The target was a DUF3305 domain-containing protein from Oceanospirillaceae, or possibly one domain of it. Its site combined loop and strand residues, mostly near the N terminus, with a helical surface from much later in the chain.

Target sequence: MTQAHTPTLNLWHLWLRLDKKVSLSRGWESIQWQVAEVSHQPLQHADAVPLQLQLYRDERSAYRFNLSSQAPKLFVICEEREEGMIPRIISACQDEAADYMDAGQPVLDLPMPAAIHAWIEAFMAHHGEWVDPRDAKRRMRGQPREEPQHE

Starting minibinder, 90 residues: SLEEANDLFFEFVDLMDENSKDPKKLEKIYKKYRKKLKKLLKEAKEDPDSSDEDIEAIKELLFIMKVIYKYRYRRAEKRKAEEKKKKKNQ

The two are predicted to dock like this:
Amino acid sequence: MTQAHTPTLNLWHLWLRLDKKVSLSRGWESIQWQVAEVSHQPLQHADAVPLQLQLYRDERSAYRFNLSSQAPKLFVICEEREEGMIPRIISACQDEAADYMDAGQPVLDLPMPAAIHAWIEAFMAHHGEWVDPRDAKRRMRGQPREEPQHE
Amino acid sequence: SLEEANDLFFEFVDLMDENSKDPKKLEKIYKKYRKKLKKLLKEAKEDPDSSDEDIEAIKELLFIMKVIYKYRYRRAEKRKAEEKKKKKNQ
Repeated sequence: MTQAHTPTLNLWHLWLRLDKKVSLSRGWESIQWQVAEVSHQPLQHADAVPLQLQLYRDERSAYRFNLSSQAPKLFVICEEREEGMIPRIISACQDEAADYMDAGQPVLDLPMPAAIHAWIEAFMAHHGEWVDPRDAKRRMRGQPREEPQHE
Repeated sequence: SLEEANDLFFEFVDLMDENSKDPKKLEKIYKKYRKKLKKLLKEAKEDPDSSDEDIEAIKELLFIMKVIYKYRYRRAEKRKAEEKKKKKNQ
């Protein structure tokens, strides 16, 4: 990847570098992967990987859920290889991350950068808040139903 | 150019991060960078070689810049007000 990509209302390009932490607990080695760096500009590290953070209008309720949490996060879906961990997808949607995790793929997280937080707010303000269809259906249920008259 | 606008935008993002606790600095930086980006937009509109896509991209950067500033300013003001409240209660 060559140059910083200009963000749009629904696409922001990030460069991520993963590293592994080796810790020793009671004589046992454990390896834990983490997001070591995130940048809006290309990183000069050989292990740095560019990812596209894409926003979708039908995921706006998931974004609101994330942004309303005590610690908004970004989720990184990875591919585990013999030589290490490769980041593949970055998402602001916890349900998407959970689906990949249930399918057996490693998922890392990182604190959501403040600029990304504000950008997702701009996306939702531009497109309006999504109305949950279940809430719309509940508002229509105030009328009684006729009983069938068949023998 | 769009490349110049992009460079200004990311400089602005970095400055918002570096000055996140000082609402007066945030406002000063925003006003400076908004002015620069508006100048680039005007130049792009007057340049016959500028594409409509480039012009729209710069407009989007201006909108995103404004939202980032408002978010940062609100957080900085809230933090400052909470610190003032703690000092008064001591």

Binder helix 1 lay against target Ala4, Thr6, Pro7, Trp12 and His40. Binder helix 3 ran from the target's N-terminal loop, around Leu9, along the helical stretch from Ala114 to Ala122. All structures and binding effects described here were computed, not measured. Each step made one mutation in the parent sequence, meaning the best design up to that point.

Step 1 tested E60Y in helix 3. Binder Glu60 had rested against target Leu9 and hydrogen-bonded to its backbone. Computed against the parent sequence, the outcome was strongly negative for binding. No reliable complex emerged, so the tyrosine's contacts were unknown. Its large ring may have fitted poorly beside the loop.

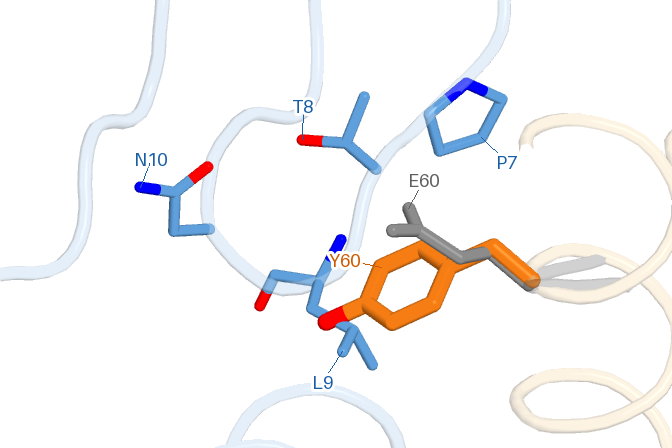
E60Y overlaid on the parent's pose near target Pro7, Thr8, Leu9 and Asn10, with the old side chain gray, the new one orange and target residues blue. Only one of the repeated predictions is pictured each time, with dashes for its possible hydrogen bonds; a bond that most other predictions lack is treated as absent in the text.

Step 2 introduced L61F in helix 3, where binder Leu61 had touched target Thr6 and Pro7. Judged against the parent sequence, the variant's predicted hold was far looser. Its placement on the target was uncertain. Phenylalanine kept the position hydrophobic, so bulk or shape was the likelier problem.

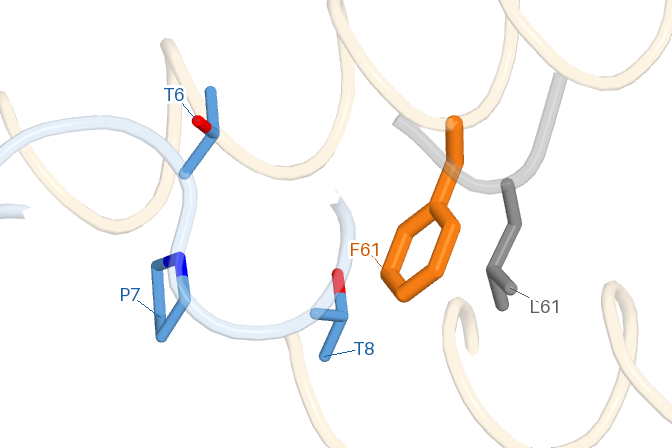
L61F beside target Thr6, Pro7 and Thr8.

Step 3 made I64V, shortening a helix 3 side chain that had contacted target Thr8 and Trp119. Relative to the parent sequence, modelled binding deteriorated sharply, and the binder could not be placed with confidence. Valine is just one carbon smaller, which suggested that the fit here depended on isoleucine's full reach.

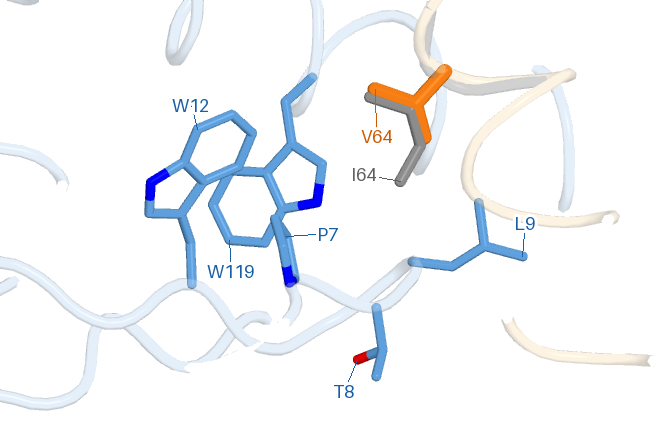
I64V overlaid on the parent's pose among target Thr8, Leu9, Trp12 and Trp119.

Step 4 moved to helix 1 with F10D. Binder Phe10 had nestled among target Ala4, Pro7, Trp12 and His40. Carrying F10D, the binder formed a much weaker predicted interaction than the parent sequence, with no dependable bound arrangement. A short, charged side chain probably could not replace a ring covering this largely nonpolar patch.

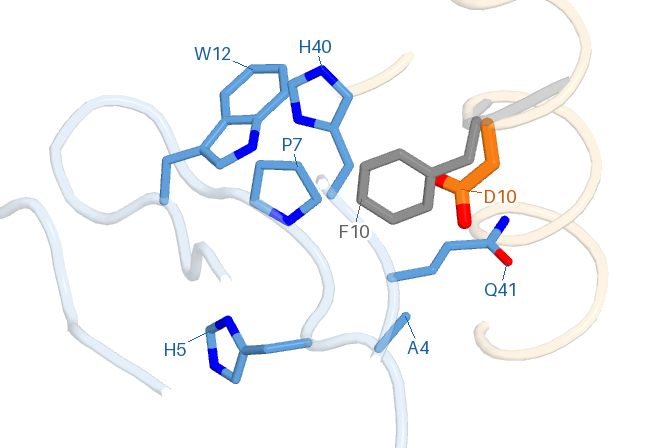
F10D overlaid on the parent's pose near target Ala4, Pro7, Trp12 and His40.

The mutation in step 5 was Y71W. Binder Tyr71, in helix 3, had lain against target Ala114, His117 and Ala118 and hydrogen-bonded to the histidine. The computed effect was a much looser hold. The model was too uncertain to assign new contacts, but the larger indole may have crowded the target helix.

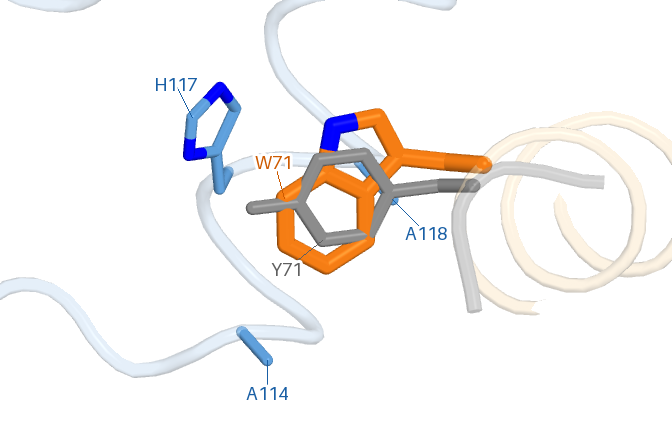
Y71W facing target Ala114, His117 and Ala118.

Step 6 tested R72F, where binder Arg72 had only grazed target Ala114. With this mutation, engagement was predicted to be greatly enhanced. Phe72 settled against both Ala114 and Ala115 of the target. Their small methyl groups presumably offered a shallow nonpolar surface that suited a flat ring better than a flexible, charged chain. R72F was carried forward.

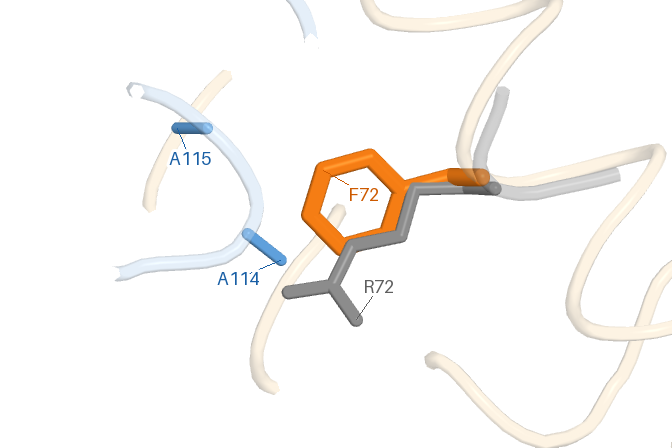
R72F next to target Ala114 and Ala115.

Step 7 added Y71L to the new parent sequence. Binder Tyr71 had still contacted target Ala114, His117 and Ala118, with its hydrogen bond to His117. The computed comparison came out positive for binding. Leu71 touched the same residues, while binder Arg75 now supplied a hydrogen bond to His117. Binder Val67 gained contact with target Ala118, binder Ile68 traded target Trp12 for Ala115, and binder Ile64 left target Thr8. The smaller leucine may have let helix 3 seat more comfortably against the target helix. Y71L joined R72F in the parent sequence.

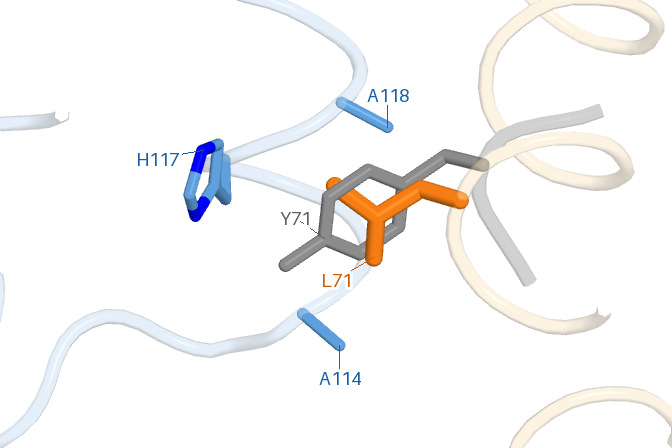
Y71L facing target Ala114, His117 and Ala118.

Step 8 introduced I68Q in helix 3, where binder Ile68 had covered target Ala115 and Ala118. Judged against the parent sequence, the modelled hold was far looser. Gln68 retained only Ala118. Binder Leu71 lost target Ala114, binder Phe72 lost target Ala115, and binder Val67 shifted from target Ala118 to Glu121. A polar amide over the alanines probably unsettled the neighboring packing too.

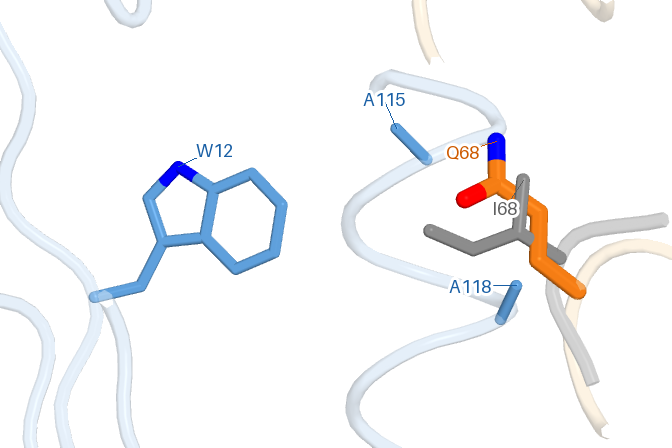
I68Q near target Trp12, Ala115 and Ala118.

Step 9 made F63M. From helix 3, binder Phe63 had bridged Leu9 in the target's loop and Ala122 in its helix. Relative to the parent sequence, predicted binding deteriorated severely. Met63 merely brushed target Leu9 and His126. Although hydrophobic, the slender, flexible methionine apparently could not fill the space as the ring had.

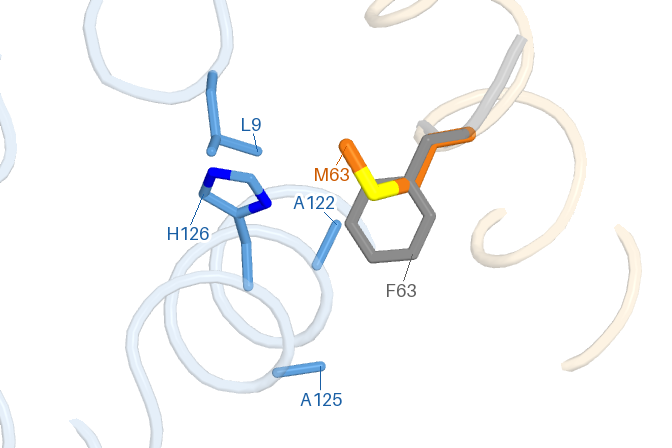
F63M among target Leu9, Ala122, Ala125 and His126.

Step 10 tested I68P, again replacing the binder isoleucine over target Ala115 and Ala118. Carrying proline, the binder formed a far weaker computed interaction than the parent sequence, and no trustworthy complex was obtained. Proline lacks the backbone NH used in helical hydrogen bonding, so it may have distorted helix 3 as well as reducing cover of the alanines.

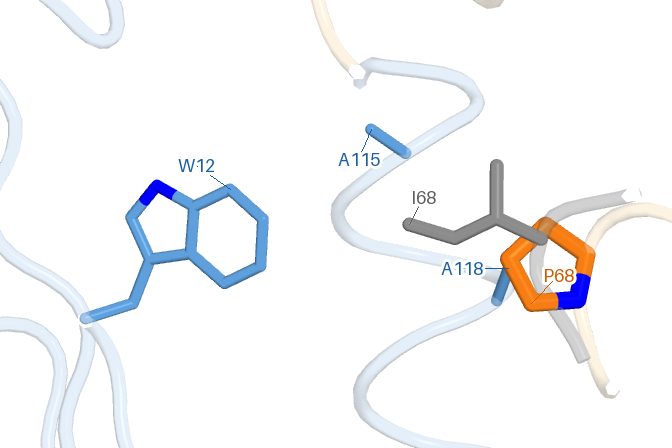
I68P near target Trp12, Ala115 and Ala118.

The mutation in step 11 was F9H in helix 1, where binder Phe9 had leaned on target Pro7 and Trp12. The predicted effect was a much looser hold. The binding geometry was unresolved. Histidine is aromatic but smaller and more polar, which likely made it a poor partner for these nonpolar rings.

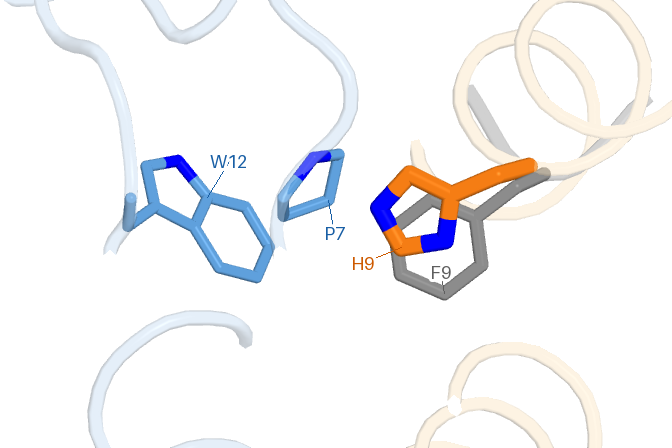
F9H beside target Pro7 and Trp12.

Step 12 introduced L71H, replacing the binder leucine against target Ala114, His117 and Ala118. With this mutation, engagement was predicted to be badly impaired. His71 kept the latter two contacts but lost Ala114, and binder Arg75 lost its hydrogen bond to target His117. Binder Ile68 moved from target Ala115 back to Trp12. The polar ring seemed to undo part of the seating that leucine had allowed.

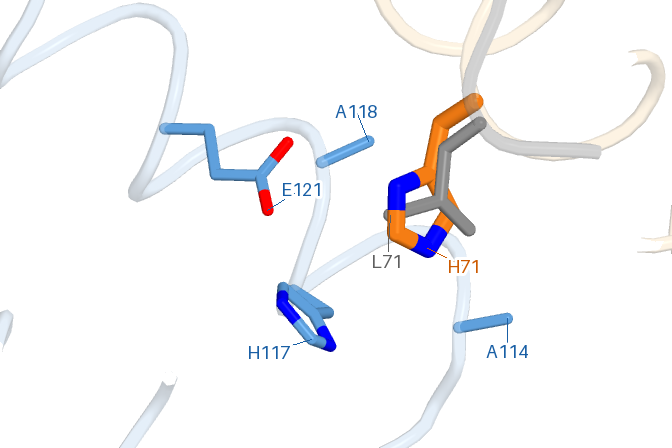
L71H facing target Ala114, His117, Ala118 and Glu121.

Step 13 revisited L61F, now on the Y71L+R72F parent sequence. Binder Leu61 had remained against target Thr6 and Pro7. Computed against that parent, the outcome was strongly negative for binding. Phe61 touched the same residues, so the contacts did not explain the loss, although both tests were consistent with a ring fitting awkwardly here.

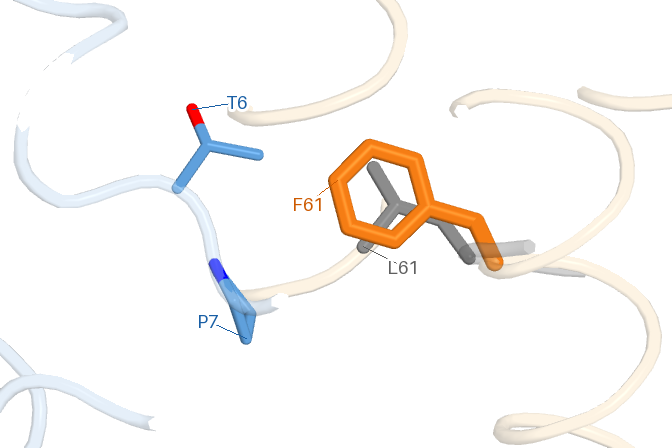
L61F beside target Thr6 and Pro7.

Step 14 made F63L at the binder ring spanning target Leu9 and Ala122. Judged against the parent sequence, the variant's predicted hold was looser. Leu63 held on to Leu9 but no longer reached Ala122. Keeping solid contact with the loop may explain why leucine cost less than methionine had.

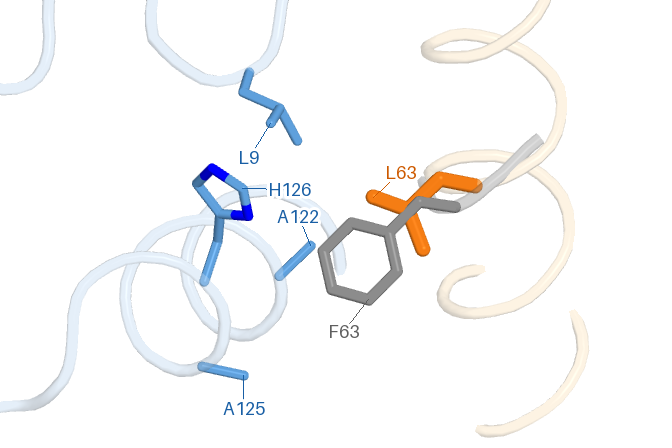
F63L among target Leu9, Ala122, Ala125 and His126.

Step 15 returned to I64V. In this parent sequence, binder Ile64 had contacted target Leu9 and Trp119. Relative to the parent, computed binding deteriorated sharply. Val64 reached only Trp119. As in step 3, the likely explanation was that valine was too short to engage the target's loop and helix together.

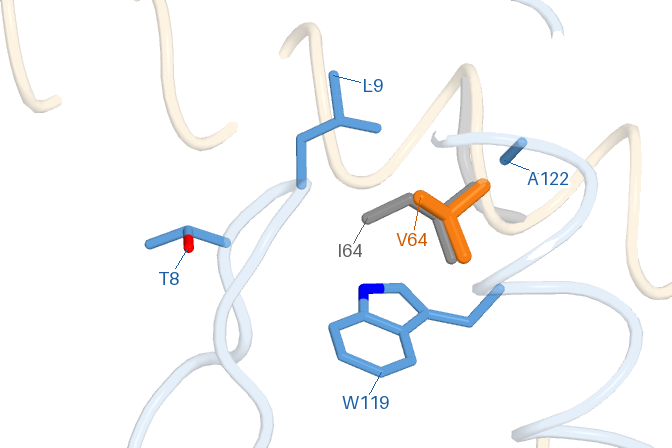
I64V among target Thr8, Leu9, Trp119 and Ala122.

Step 16 tested N6T in helix 1. Binder Asn6 had both touched and hydrogen-bonded to target Thr6. Carrying N6T, the binder formed a stronger predicted interaction than the parent sequence. The new threonine kept both interactions, while binder Leu61 lost contact with target Pro7, so the contacts gave no clear reason for the gain. A compact, less flexible side chain may have made the hydrogen bond at a lower cost in mobility. The parent sequence became N6T+Y71L+R72F.

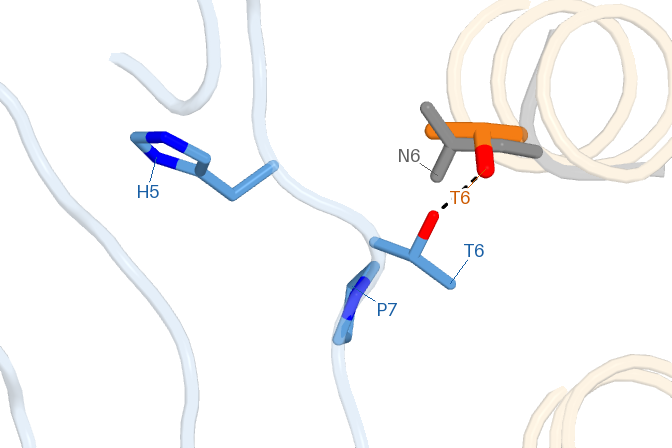
Binder mutation N6T beside target His5, Thr6 and Pro7.

The mutation in step 17 was E60I, where binder Glu60 had hydrogen-bonded to the backbone of target Leu9. The modelled hold was neither appreciably tighter nor looser. Ile60 made nonpolar contact with Leu9 instead, while binder Ile64 lost its own contact with that residue. Gains and losses may have cancelled, implying that the hydrogen bond was replaceable in this parent and that tyrosine's earlier problem could have been bulk. Glu60 was retained.

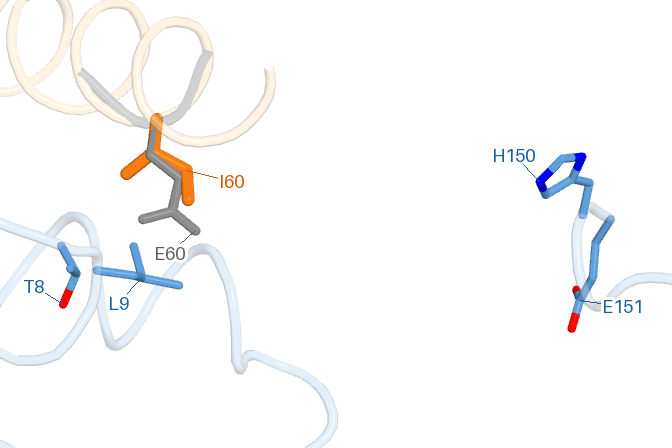
E60I near target Thr8, Leu9, His150 and Glu151.

Step 18 introduced F72W, enlarging the binder ring that had covered target Ala114 and Ala115. With this mutation, engagement was predicted to be greatly impaired. Trp72 still met both alanines, and binder Phe63 even gained target His126, so the contacts did not account for the result. The larger indole, with its polar NH, may have matched this small patch less well. Phe72 stayed.

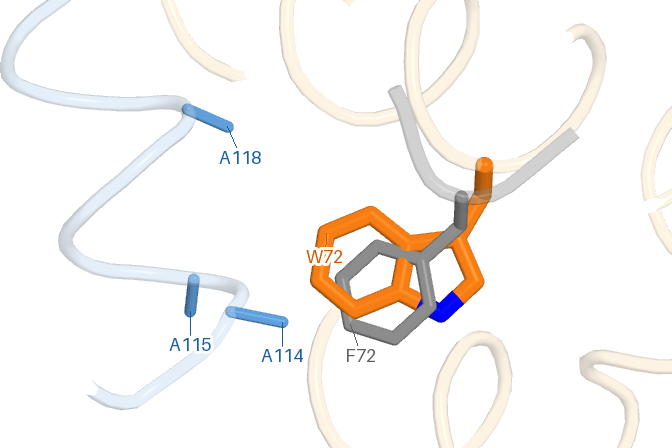
F72W next to target Ala114, Ala115 and Ala118.

The best design overall was N6T+Y71L+R72F. Its predicted binding was far better than that of the starting design, and its interface was modelled with confidence.

Final sequence: SLEEATDLFFEFVDLMDENSKDPKKLEKIYKKYRKKLKKLLKEAKEDPDSSDEDIEAIKELLFIMKVIYKLFYRRAEKRKAEEKKKKKNQ

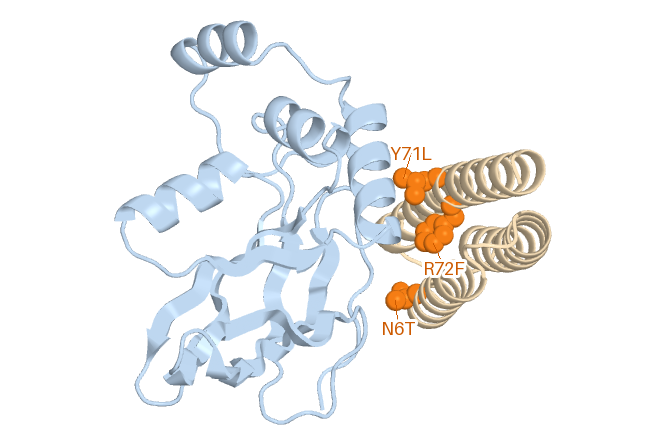
The whole final complex, with the target pale blue, the binder pale orange and the side chains from N6T, Y71L and R72F as orange spheres.

Taken together, the predictions favored a closely fitted hydrophobic face with a few polar contacts around it. On binder helix 1, they favored Phe9 and Phe10 against target Pro7 and Trp12, and threonine over asparagine at position 6 to partner target Thr6. On binder helix 3, they favored Leu61 beside the target's loop, with Phe63 and Ile64 linking target Leu9 to Ala122 and Trp119, respectively. The target's Ala114, Ala115 and Ala118 patch was best served by aliphatic side chains at binder positions 68 and 71 and phenylalanine at 72.

Binder position 60 accepted either a hydrogen-bonding glutamate or a nonpolar isoleucine. The final model also included packing by binder Val67 and hydrogen bonds from binder Asp14 to target His40 and from binder Arg75 to target His117, though none of these positions was mutated.

The predictions argued against polar or charged replacements at binder positions 9, 10, 68 and 71, proline at 68, and smaller or more flexible side chains at 63 and 64. They also disfavored tyrosine at 60, phenylalanine at 61 and tryptophan at 71 or 72, suggesting that size and shape mattered as much as hydrophobicity on this target.